Target, the HTH-type transcriptional regulator MhqR: MYVDTMAEKLRVFHQIQIAHSALFRAADRRTRAMIGLTTSQFAVLFVLSQSDGQPISDIANQLSMGKSSLTGLVDRMADRGLVCRRISPQDRRVTNIYLEPEGRAVLAQGKAETKHFNQALLEPFNDCEQQVIQRFLSHLAGNADAIINPENASDEARMPPKPDKQHD

Starting binder, a 78-residue minibinder: SEEEAFRFFVRFFGRFYREFERARRSGASKEELTAIAKSFLLDFLRQASERFSSPKILRQLASYAIEYVKDLLRELEQ

The site is a helical surface of MhqR, centred on P101 to K115 and bordered by R30 to I35. It mixes small hydrophobic residues with charged ones, and the binder meets it with helices 1 and 3. Every structure and binding change described here comes from computation, with nothing measured.

## Step 1: Y64->M/E67->W

Binder Y64 lies against target Q109, A112 and E113, hydrogen-bonding to E113. Binder E67 touches A108, K111 and A112 and forms a salt bridge with K115. If both substitutions were made, binding would probably be severely compromised. No reliable pose emerges, perhaps because two polar links disappear together.

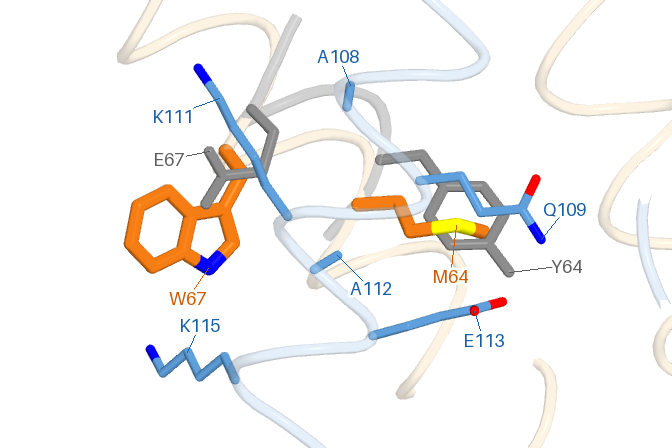
Y64->M/E67->W near target A108, Q109, K111, A112, E113 and K115, with old side chains gray, new ones orange and target residues blue. These views use one predicted model apiece and draw its polar contacts as dashes; the text follows the consensus of the predictions, so the two can differ.

## Step 2: E67->Q

Let's talk about E67->Q, which neutralizes the binder's partner for target K115. It is predicted to hurt binding. Q67 keeps A108 and K111 but loses A112 and the salt bridge, a likely source of the cost.

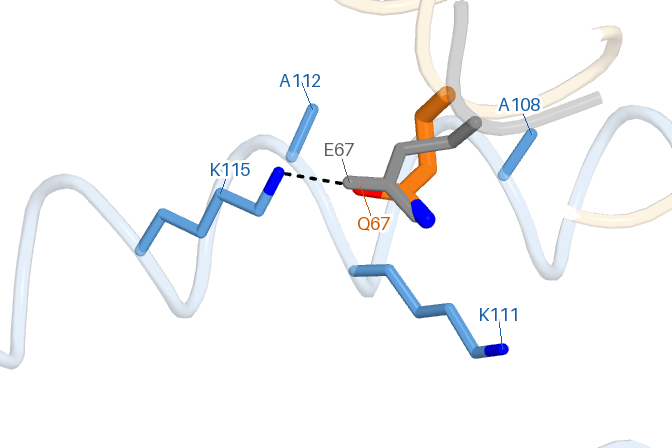
E67->Q beside target A108, K111, A112 and K115.

## Step 3: Q60->S/D71->R/Q78->M

Binder D71 pairs with target K111, while Q60 and Q78 only graze target E113 and Q50, respectively. The predicted outcome is a heavily destabilized complex, with no dependable pose. Putting arginine opposite a lysine is a plausible cause, though it is not tested alone.

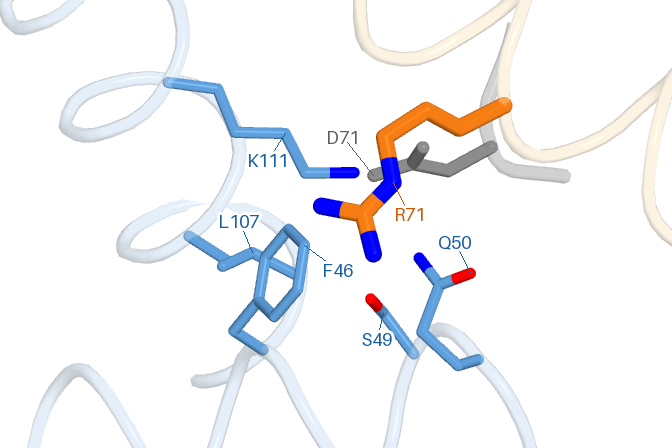
D71->R overlaid on the earlier pose, near target F46, Q50, L107 and K111.

## Step 4: Y17->E/Y64->T/E75->N

Binder Y17 rests on target P101 and R104, Y64 bonds to E113, and E75 pairs with R104. With these substitutions, binding would probably be much weaker. The binder's placement becomes uncertain, presumably because two rings and a salt bridge go at once.

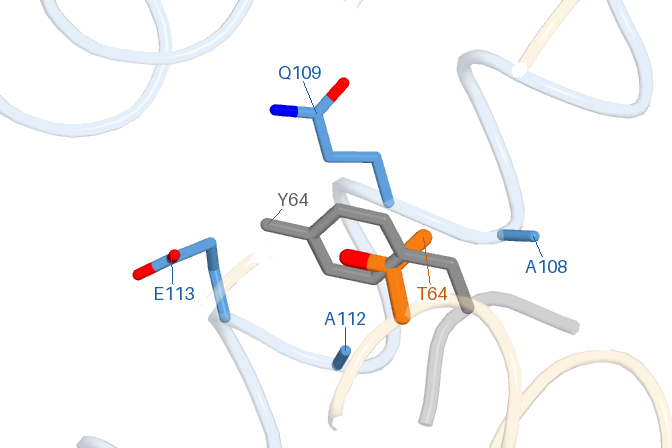
Y64->T beside target A108, Q109, A112 and E113.

## Step 5: Y64->F

Consider Y64->F, which keeps the ring but removes the hydroxyl that bonds to target E113. It hurts predicted binding badly, leaving no trustworthy pose. Since only the hydroxyl differs, this position seems to need a hydrogen-bond donor.

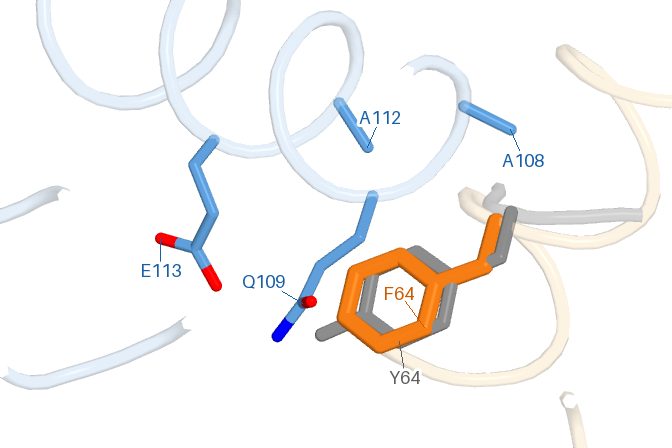
Y64->F beside target A108, Q109, A112 and E113.

## Step 6: F6->S

Binder F6, on helix 1, sits against target A105, V106 and Q109. Serine here stabilizes the modelled complex and enters the working design.

S6 hydrogen-bonds to Q109 through both side chain and backbone. Binder F9 now also reaches Q109, V10 reaches A105, and Y17 gains a hydrogen bond to R104. Removing the bulky ring probably lets the helix settle more snugly.

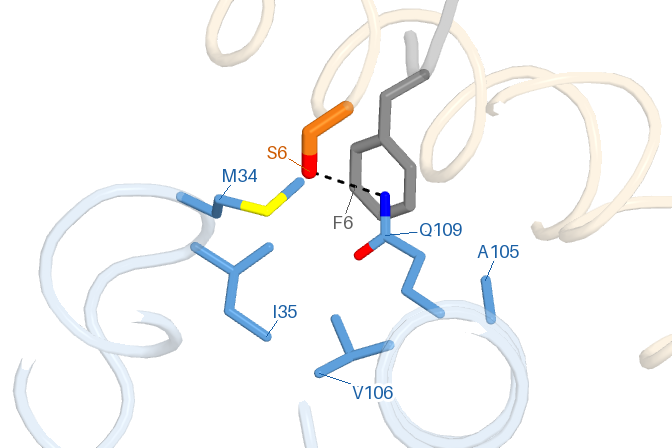
F6->S among target M34, I35, A105, V106 and Q109.

## Step 7: S6->M/G14->V/Y17->V

Binder S6 bonds to target Q109, G14 skims P101 and E102, and Y17 holds P101 and R104. If all three were replaced this way, binding would probably suffer greatly. No convincing pose remains. The new side chains cannot hydrogen-bond as the old ones did, and M6 may crowd the interface.

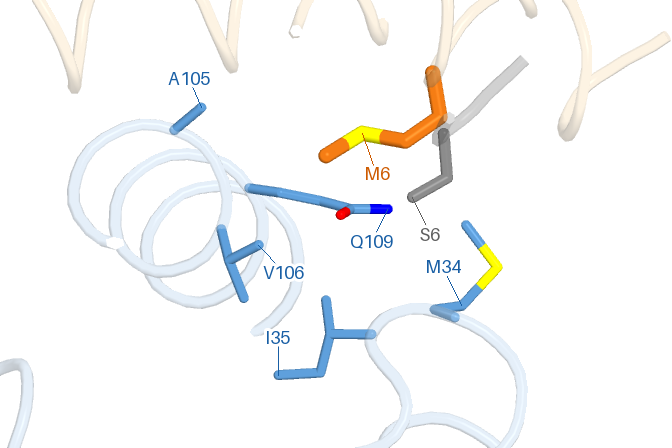
S6->M among target M34, I35, A105, V106 and Q109.

## Step 8: E2->T/S6->A/E67->S

Here the substitutions touch binder E2, paired with target R30, S6, bonded to Q109, and E67, paired with K115. They sharply reduce predicted binding, and the pose is unresolved. Giving up two salt bridges and a hydroxyl together may explain it.

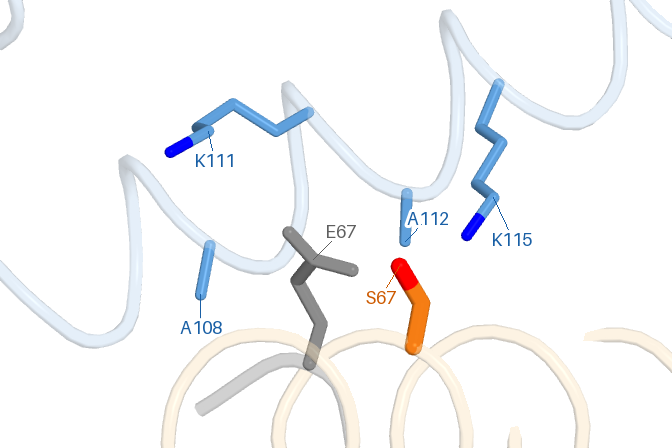
E67->S beside target A108, K111, A112 and K115.

## Step 9: Y64->W/E67->Q

Binder Y64 still bonds to target E113, and E67 to K115. The computed outcome of this pair is a more stable complex, and both join the working design.

W64 keeps a hydrogen bond to E113, as its indole NH allows, and lies against Q109 and now M34. Q67 contacts A108, K111 and A112 without the salt bridge. Because E67->Q alone was unfavorable, tryptophan is the likelier contributor, but it is never isolated, and position 6 has changed since that test.

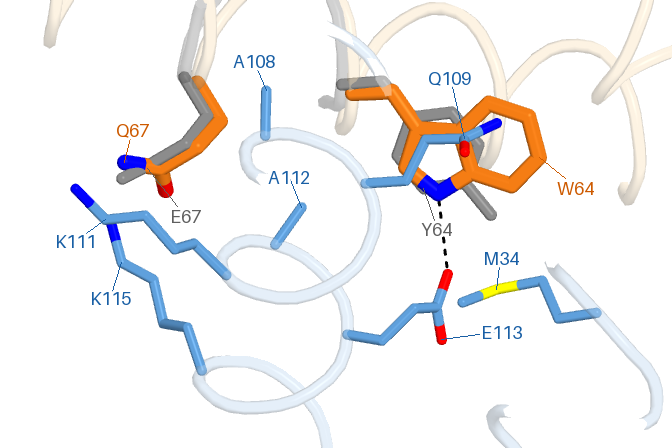
Y64->W/E67->Q near target M34, A108, Q109, K111, A112, E113 and K115.

## Step 10: Y68->W

Binder Y68 covers target R104, A105 and A108. If it became tryptophan, binding would probably be compromised. W68 keeps both alanines but loses R104, and extra contact between binder D71 and target K111 apparently does not compensate.

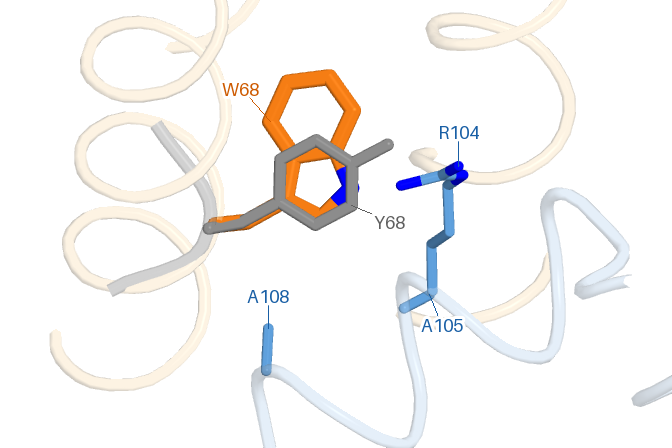
Y68->W beside target R104, A105 and A108.

## Step 11: E2->I/Y17->I/R18->K

Take three polar links on helix 1: binder E2 to target R30, Y17 to R104, and R18 to E102. These substitutions are predicted to hurt binding severely. I2 touches M34, I17 touches P101 and R104, and K18 touches P101, but all three polar links vanish. Hydrophobic contact seems a poor replacement for them.

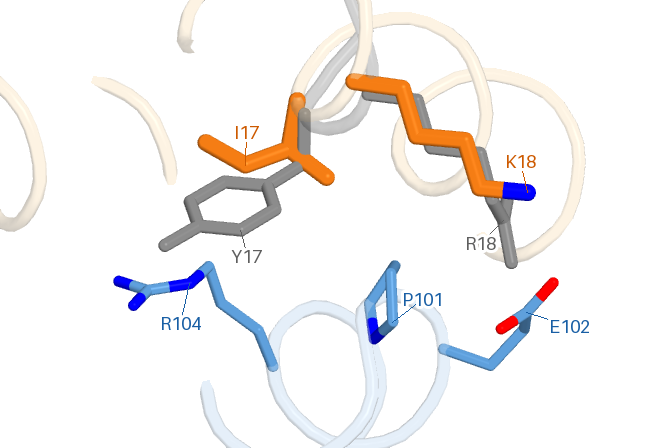
Y17->I/R18->K beside target P101, E102 and R104.

## Step 12: E2->Q/Y17->L/Q67->K

Binder E2 and Y17 engage target R30 and R104, and Q67 rests on A108, K111 and A112. The predicted result is a greatly destabilized complex without a credible pose. Besides the lost polar partners, K67 may be repelled by target K111 and K115.

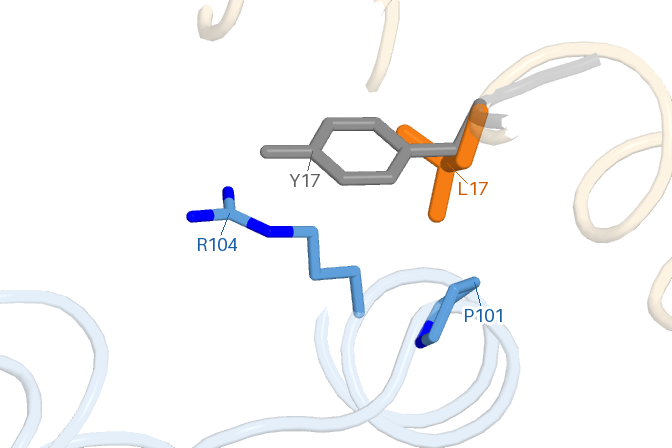
Y17->L overlaid on the earlier pose, beside target P101 and R104.

## Step 13: F9->L/G14->R

Binder F9 leans on target A105 and Q109, and G14 lies just off P101 and E102. With these substitutions, binding would probably fall steeply. The binder cannot be placed reliably. Arginine may be too large for the gap, or the ring may be missed.

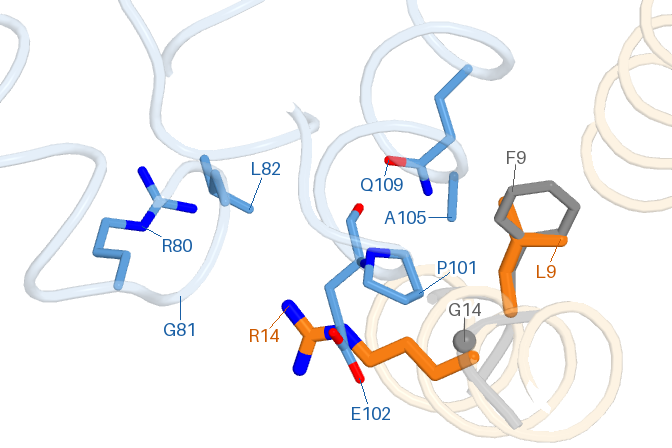
F9->L/G14->R overlaid on the earlier pose, near target P101, E102, A105 and Q109.

## Step 14: E2->G/D71->A

Now consider removing the binder acids that pair with target R30 and K111. This hurts predicted binding. G2 only brushes M34, and A71 makes no lasting contact. Binder Q60 and W64 gain contact with M34 and I35, respectively, but the lost salt bridges probably matter more.

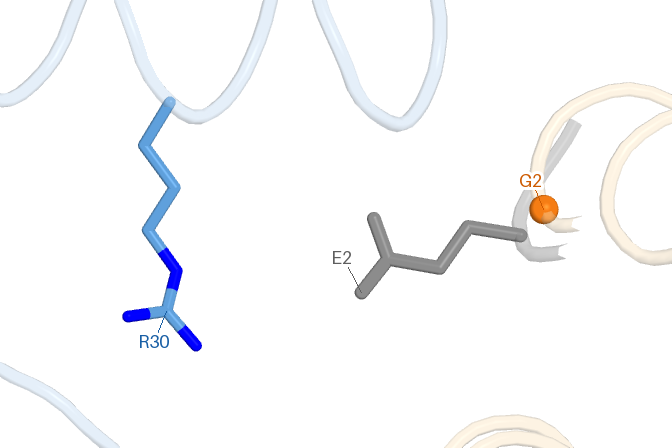
E2->G beside target R30.

## Step 15: Y68->L

Binder Y68 spans target R104, A105 and A108. Leucine here destabilizes the modelled complex. Like tryptophan, it keeps the alanines and loses R104, suggesting that tyrosine's reach to the arginine matters. Binder Q67 also loses A112, while new contacts appear around target M34 and I35.

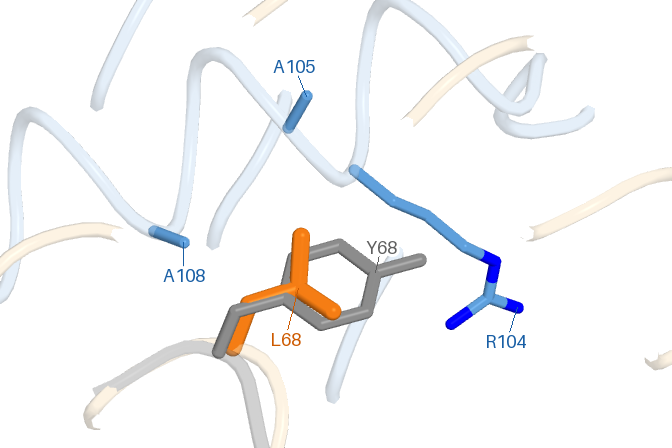
Y68->L beside target R104, A105 and A108.

## Step 16: E3->Q/F40->K/Q60->M

Binder E3 and F40 have no stable target contact, and Q60 lightly touches R30, M34 and E113. If these substitutions were made, binding would probably be improved, so all three are carried forward.

Q3 hydrogen-bonds to the backbone of target A33, and M60 settles against M34, a good hydrophobic match. K40, on helix 2, stays off the interface. Either new contact could contribute, but neither is isolated.

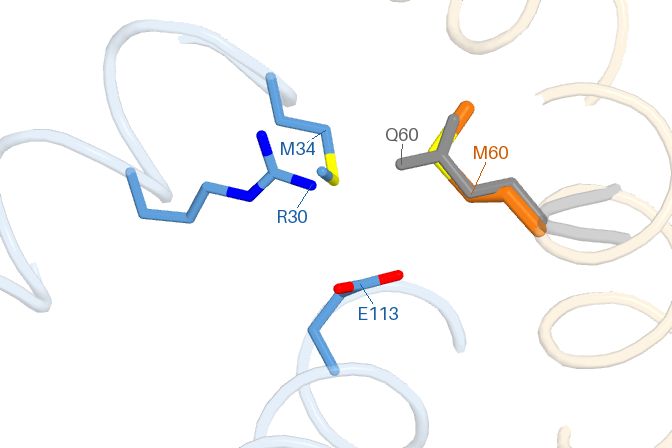
Q60->M beside target R30, M34 and E113.

## Step 17: G14->A/S49->A/I66->E

Let's look at binder G14, which skims target P101 and E102, together with S49 and I66, which make no steady contact. The substitutions leave predicted binding about the same and are not kept. A14 rests on P101 and E102 with no evident net benefit, while A49 and E66 remain off the interface.

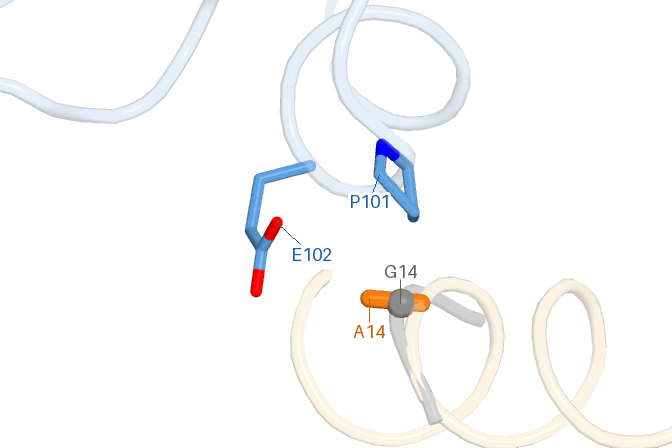
G14->A beside target P101 and E102.

## The resulting design

The best design overall comes from step 16 and carries E3->Q/F6->S/F40->K/Q60->M/Y64->W/E67->Q. It has a confidently modelled interface and is predicted to bind far better than the start.

Final sequence: SEQEASRFFVRFFGRFYREFERARRSGASKEELTAIAKSKLLDFLRQASERFSSPKILRMLASWAIQYVKDLLRELEQ

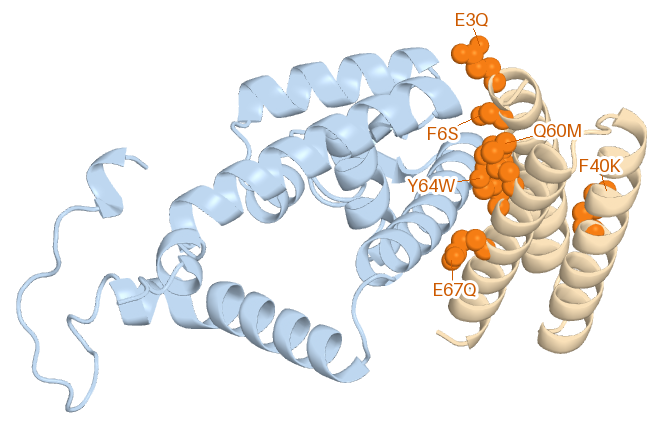
The whole final complex, with the target pale blue, the binder pale orange and side chains that differ from the start as orange spheres.

## What the target wants

The predictions favor a small polar residue at binder position 6, facing target Q109, and an aromatic hydrogen-bond donor at 64, facing E113. They favor tyrosine at 68, reaching R104, with F9 and V10 covering A105. The best design also puts M60 against target M34, Q3 by the A33 backbone and Q67 over A108 and A112, though these gains come only in combinations.

Combined substitutions likewise suggest keeping Y17 on P101 and R104, and the binder's salt bridges: E2 to R30, R18 to E102, D71 to K111 and E75 to R104. The predictions argue against phenylalanine at 6 or 64 and against leucine or tryptophan at 68. More tentatively, they discourage bulk at 14, added positive charge near target K111 and K115, and trading polar links for hydrophobic contact alone.